Student: The target is a YhcH/YjgK/YiaL family protein from Vibrionaceae.

Target sequence: MIIGDIQKLNKTPFADIIARVMALNPRTLEPGIHKLDGENLFINRVDGETRDFKASQSEIHQQYFDIHLVLEGIEKIGFAIPQADENFMAYSEFNNDCELSSDVIEEQFITLNAGQFFVIEPGIWHRPMLVVAEKESIKKVVIKINKNLI

Starting minibinder: METLKQRIRRLVLEAFIKNYSKEEQKKLIEAFKKHREEFKKLDLDKMSDEELDELFKKFLKENNIKLPPDYQPFGYFFYIIIVYMLEKLDNQ

A model of the two together, with the target as the first chain:
């Protein structure tokens, strides 16, 4: 798990991929999925509104890294390392590479301003799009990187 | 055969040069050829993002090439472009 800034990419993990995404000028992209290398590398361009914790779920992935990069606005993201006995909670089949839970144990939180990003490896619970103070509009990208590329 | 790292860096360059006309793309290629030996002497891996950004601005100014409007240069972005272009020129 790494927190970074697009203005200081040198020696950042995935710096080449983040640079590739920024070269698309992502603020100008339509919301939705944009494939950069098929299922190996794609982004979800998001226009949305931050949400209250009670209205949210945490998600976990097995196959993909997530990079959450804020383009405009501010986002709070919850995250948690799975407990030792949660290995049975991983799904046996790929179902859009996602499992959900409203309740995760020992959840921690970070805040991203515009230009900041959070790299989340597979197997880490994360709860994006949380309000910091009030519900606000947000523009962001979620970069999905197949772990087999690494 | 192209590695994943080379592919990603090629796509960065292609996204950059699409901002320029074919005539301007020729100027960019010739500018990279002109500065090839100069870039090889630099320790690019040790340069800060700010130093790389200043190098980019100097390169463009010396070759009478303008940035597109609303371009947000990352110093690391220019590092990718230099490294890829040097590799491409060495293989031709």
């Amino acid at each position: 798990m790494i927190i970074g800034d697009i203005q200081k990419l040198n020696k950042t993990p995935f710096a080449d991929i983040i640079a590739r995404v920024m070269a698309l000028n992502p603020r100008t992209l339509e919301p939705g999925i944009h494939k950069l290398d098929g299922e190996n590398l794609f982004i979800n361009r998001v226009d949305g509104e931050t949400r209250d914790f009670k209205a949210s779920q945490s998600e976990i992935h097995q196959q993909y890294f997530d990079i959450h990069l804020v383009l405009e606005g501010i986002e709070k993201i919850g995250f948690a390392i799975p407990q030792a006995d949660e290995n049975f909670m991983a799904y046996s089949e790929f179902n859009n590479d996602c499992e959900l839970s409203s309740d995760v144990i020992e959840e921690q939180f970070i805040t991203l301003n515009a230009g900041q990003f959070f790299v989340i490896e597979p197997g880490i619970w994360h709860r994006p799009m949380l309000v910091v103070a009030e519900k606000e509009s947000i523009k962001k990208v979620v970069i999905k990187i197949n772990k087999n590329l690494i | 055969m192209e590695t994943l790292k080379q592919r990603i860096r090629r796509l960065v360059l292609e996204a950059f040069i699409k901002n320029y006309s074919k005539e301007e793309q020729k100027k960019l290629i010739e500018a990279f050829k002109k500065h090839r030996e100069e870039f090889k002497k630099l320790d690019l891996d040790k340069m800060s993002d700010e130093e790389l950004d200043e190098l980019f601005k100097k390169f463009l100014k010396e070759n009478n090439i303008k940035l597109p409007p609303d371009y947000q240069p990352f110093g690391y972005f220019f590092y990718i472009i230099i490294v890829y272009m040097l590799e491409k020129l060495d293989n031709q």

Tutor: Every structure here, and every gain, loss or tie, is computed rather than measured.

Student: What does the binder swap N19Q do?

Tutor: It comes out ahead in the prediction. Neither Asn19 nor the longer Gln19, in the binder's first helix, holds a steady contact with the target, so the contacts don't explain the gain. This design becomes the template, the best so far, on which we build.

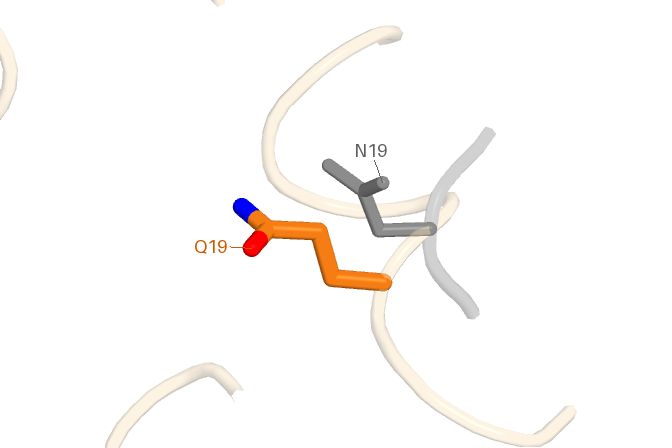
N19Q, with no target residue near enough to draw; close-ups show old side chains gray, new ones orange and target residues blue. These views use one predicted model apiece and draw its polar contacts as dashes; some don't hold up in repeat predictions, and the text doesn't count them.

Student: What about D49N+F74P?

Tutor: The pair is predicted to diminish binding sharply, and no reliable complex emerges. In the template, Asp49 of the third helix lies against target Gln7 and Lys8 and hydrogen-bonds to the backbone of Leu9 and Asn10. The binder's loop residue Phe74 covers target Ile6 and Met22. This step can't separate the two swaps, and we keep neither.

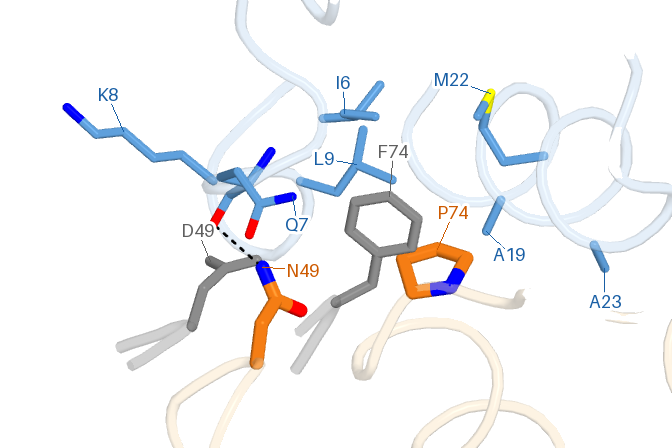
D49N+F74P beside target Ile6, Gln7, Lys8, Leu9 and Met22.

Student: And F74P alone?

Tutor: It falls far behind in the prediction, again without a dependable placement on the target. In this template, proline may be unable to replace the ring's hydrophobic contact with target Ile6 and Met22, or may bend the loop unfavorably. Phe74 stays.

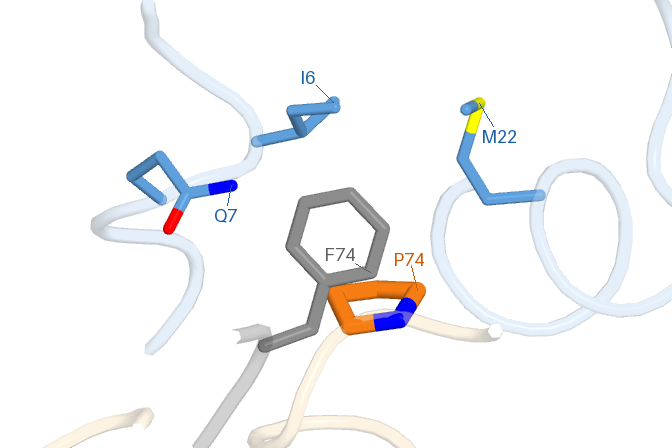
F74P with target Ile6, Gln7 and Met22.

Student: How does M85R fare?

Tutor: It is predicted to be beneficial and joins the template. Position 85, in the fourth helix, has no stable target contact as methionine or arginine. Elsewhere, binder Asp49 settles against target Asn10, while binder Arg7 stops packing against target Asp37. Any benefit seems indirect.

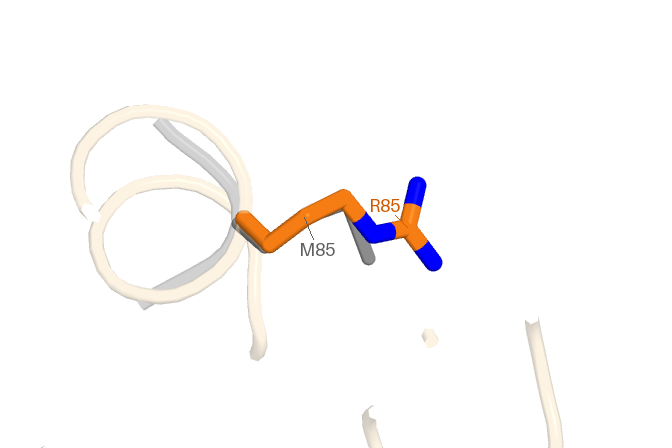
M85R, with no target residue close enough to show.

Student: What happens with A15M+D49L?

Tutor: That is predicted to be strongly deleterious, leaving the binder's placement uncertain. Binder Ala15, in the first helix, sat against target Ala23, where methionine may be too large. Leucine's side chain cannot reproduce Asp49's hydrogen bonds to the target backbone. Either could be responsible, and both are dropped.

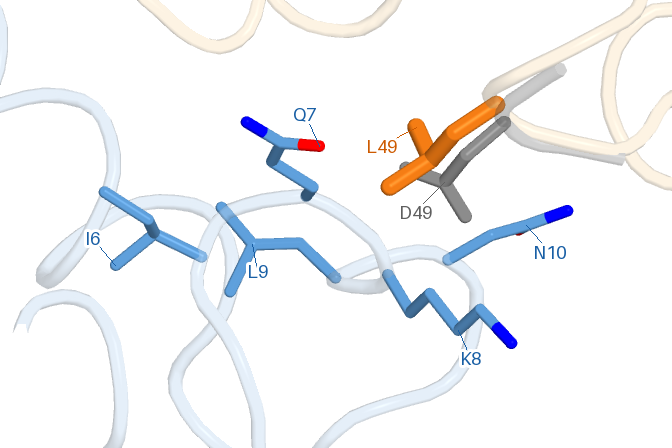
D49L laid onto the earlier design's pose, beside target Gln7, Lys8, Leu9 and Asn10.

Student: And V12T+F77L?

Tutor: Together they are predicted to boost binding, and both enter the template. In the first helix, Val12 touched target Arg20, and the similarly sized but more polar Thr12 reaches Ala19 too. In the fourth, Phe77 rested on target Ala23, which Leu77 only grazes.

Binder Ile8 gains contact with target Ile17, and binder Ala15 with target Leu24. Binder Tyr71 forms a hydrogen bond to the backbone of target Ala23, while binder Met47 loses its backbone bond to target Asn10. Perhaps the binder reseats along the target helix, but neither swap can be credited alone.

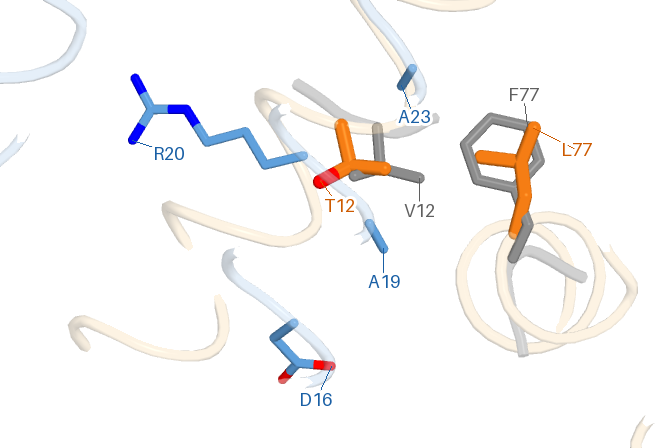
V12T+F77L facing target Asp16, Ala19, Arg20 and Ala23.

Student: What does K5I do?

Tutor: It lands far behind in the prediction, so we retain Lys5. That first-helix lysine only brushed target Asp16, whereas isoleucine leans on target Pro13. Binder Asp45 and Tyr79 pick up target Lys11, but binder Ile8, Arg9 and Ala15 lose their packing against target Arg20, Asp16 and Leu24, respectively. The new contacts may come at the price of shifting the first helix.

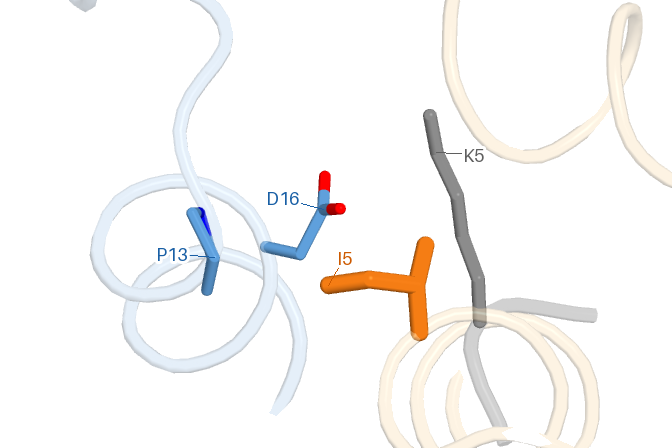
K5I near target Pro13 and Asp16.

Student: How about R7M?

Tutor: It is predicted to diminish binding greatly and is set aside. Arg7, also in the first helix, forms a salt bridge with Asp37 on a target strand. Uncharged methionine finds no lasting partner, which plausibly explains the loss. Binder Ile8 also lets go of target Ile17, and binder Asp49 of target Asn10.

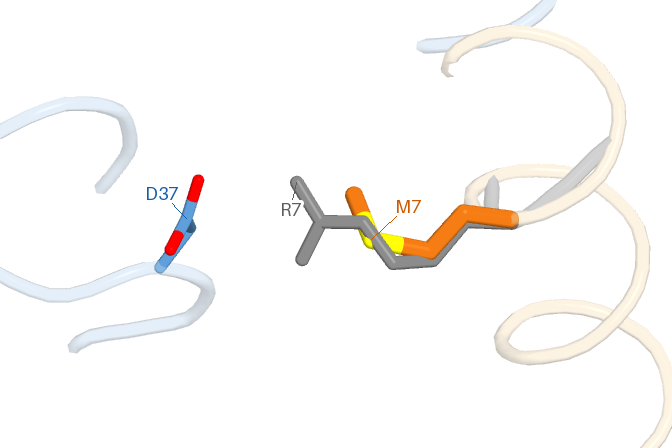
R7M opposite target Asp37.

Student: What if we restore the asparagine with Q19N?

Tutor: That is predicted to be neutral, so the template keeps Gln19. By now, this glutamine hydrogen-bonds to the backbone of target Leu24, and the shorter asparagine bonds to that of Ala23 instead. Either amide apparently serves in this setting.

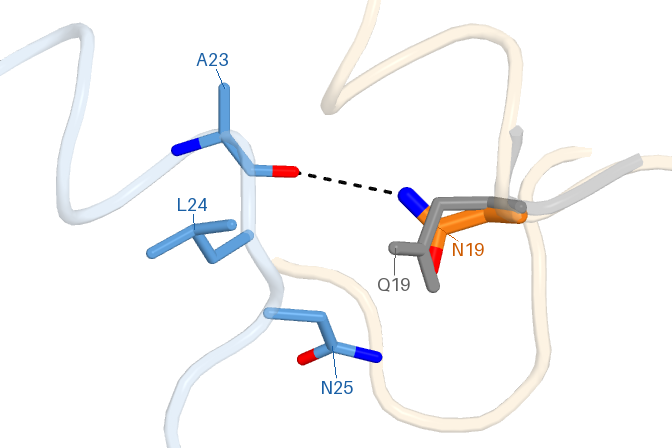
Q19N beside target Ala23, Leu24 and Asn25.

Student: And L4F+I80N?

Tutor: The pair comes out far behind in the prediction and is discarded. Leu4, early in the first helix, touches target Leu149, and phenylalanine adds Ile17. Position 80, in the fourth helix, skims target Asp16 and Ala19 with either side chain. Meanwhile, binder Ile8 loses target Ile17, and binder Arg9 no longer packs against target Asp16. The ring might displace Ile8, or asparagine might weaken the binder's own packing; we can't tell which swap matters.

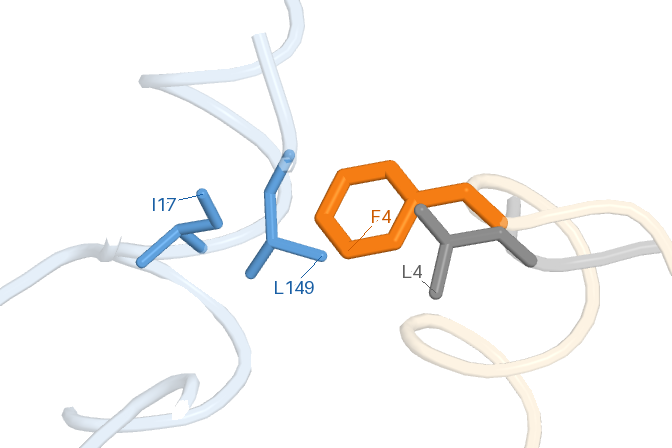
L4F with target Ile17 and Leu149.

Student: What comes of I8M+P69R?

Tutor: A large drop in predicted binding, so the template stands. Met8 keeps Ile8's contacts with target Asp16, Ile17 and Arg20 and extends to Leu41. In the binder's loop, however, Pro69 made a backbone hydrogen bond to target Asn25, and Arg69 holds nothing steadily. Binder Thr12 and Ala15 also lose target Arg20 and Leu24, and binder Asp49 loses its bond to target Asn10. A longer side chain or a looser loop could each disturb the fit.

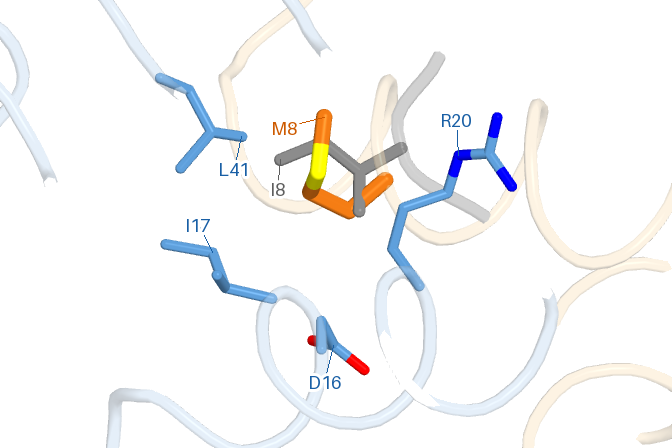
I8M among target Asp16, Ile17, Arg20 and Leu41.

Student: What does F74P do on the current template?

Tutor: Here it is predicted to be beneficial, and we carry it forward. Phe74 had come to lie on target Leu9, Ala19 and Met22; Pro74 sits on Ile6, Leu9 and Met22, a hydrophobic patch suited to its nonpolar ring. Binder Leu77 now nestles against target Ala19 and Ala23, and binder Gln19 against target Asn25. In exchange, binder Pro73 loses a backbone bond to target Gln7, and binder Tyr76 loses target Ala19.

This swap was strongly unfavorable before M85R and V12T+F77L arrived. Perhaps proline fits alongside Leu77 better than alongside Phe77, though no step isolates that.

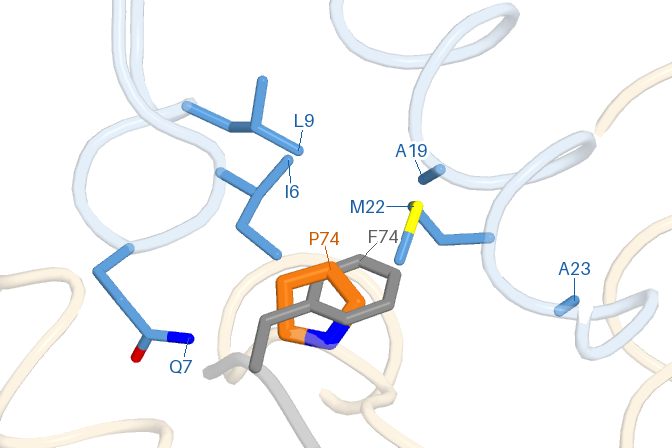
F74P with target Ile6, Leu9, Ala19, Met22 and Ala23.

Student: And A15M by itself?

Tutor: It is predicted to be strongly deleterious, so binder Ala15 remains. Alanine fits against target Ala23 and Leu24, while methionine touches Arg20 and Leu24. Binder Tyr76 gains packing against target Asp16, but binder Gln19 loses its bond to the Leu24 backbone, and binder Tyr71 loses both its bond and its packing at Ala23. The extra bulk probably pries this region apart.

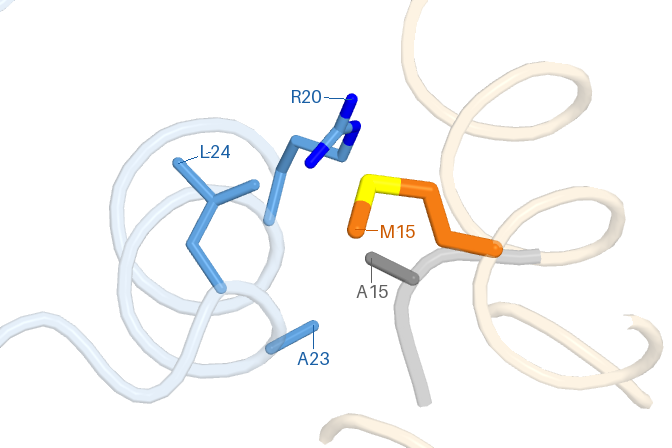
A15M facing target Arg20, Ala23 and Leu24.

Student: How does D49R turn out?

Tutor: Far behind in the prediction, with no trustworthy arrangement of the complex, so it isn't kept. Asp49 tucks against target Gln7, Lys8 and Asn10, where its carboxylate can accept hydrogen bonds from the backbone of Leu9 and Asn10. Arginine is long, is a donor rather than an acceptor, and would bring positive charge near Lys8, all likely mismatches.

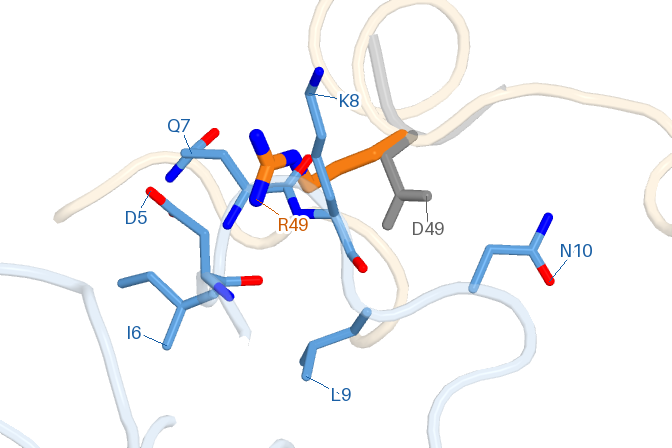
D49R laid onto the earlier design's pose, near target Gln7, Lys8, Leu9 and Asn10.

Student: What about Y76F?

Tutor: It is predicted to diminish binding substantially, and Tyr76 stays. Both rings, in the fourth helix, lie against target Leu9, Asn10 and Ala15, but only tyrosine has the hydroxyl that bonds to target Asp16. Binder Asp49 also loses its hold on target Asn10, and binder Gln19 slips off target Asn25. That hydroxyl seems to help position the wider interface.

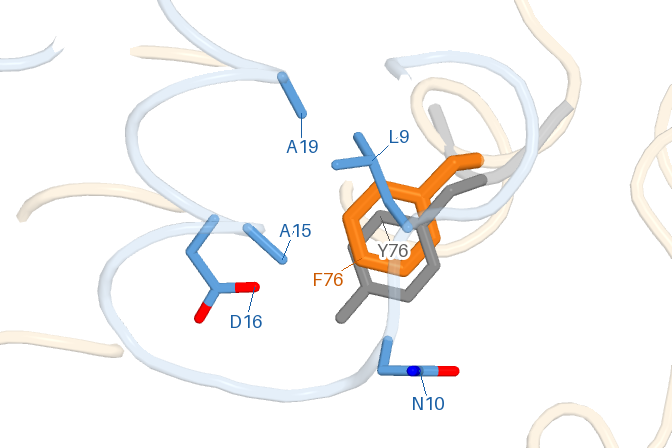
Y76F with target Leu9, Asn10, Ala15 and Asp16.

Student: And D49S+D70P?

Tutor: This pair is predicted to be highly deleterious and is left out. Ser49 retains only the contact with target Lys8, without aspartate's backbone bonds. Asp70, in the binder's loop, lightly touched target Asn25 and Arg27; proline has no steady contact. Binder Tyr76 trades target Asn10 for Lys11, Pro74 loses target Leu9, and Gln19 loses its bond to target Leu24. Losing Asp49 fits the earlier pattern, but the proline may contribute.

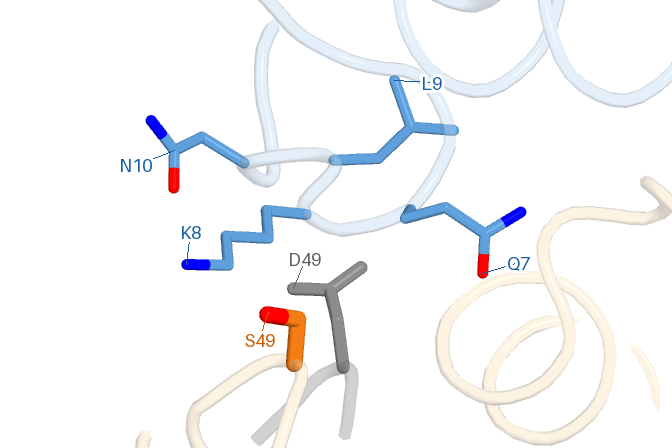
D49S beside target Gln7, Lys8, Leu9 and Asn10.

Student: Which design is best overall?

Tutor: The template carrying V12T+N19Q+F74P+F77L+M85R. It comes out far ahead of the start in the prediction, with a confidently modelled interface.

Final sequence: METLKQRIRRLTLEAFIKQYSKEEQKKLIEAFKKHREEFKKLDLDKMSDEELDELFKKFLKENNIKLPPDYQPPGYLFYIIIVYRLEKLDNQ

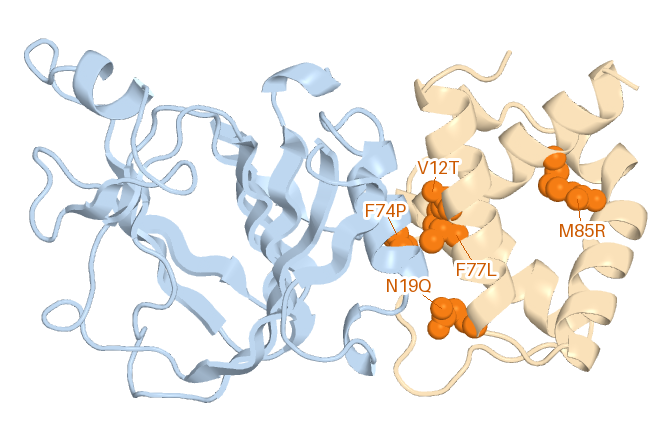
The final complex, with the target pale blue, the binder pale orange and side chains that differ from the start as orange spheres.

Student: So what does this target want from a binder?

Tutor: The predictions favor precise polar contacts around a close hydrophobic fit. Binder position 49 wants aspartate for the backbone of target Leu9 and Asn10; every variant replacing it fared badly, though only arginine was tried alone. Position 76 wants tyrosine's hydroxyl for target Asp16, and position 7 a positive charge for target Asp37.

Along the target helix, the favored design uses Ile8, Leu11 and Thr12 against Arg20, an Arg9 salt bridge to Asp16, and Leu77 against Ala19 and Ala23. Binder position 15 should stay small, while 19 accepts either amide. Pro74 suits target Ile6, Leu9 and Met22, but was favored only after other swaps.

The predictions argue against bulk at binder position 15, isoleucine in place of Lys5, and removing those polar anchors. They also discourage chasing extra contacts that cost established ones.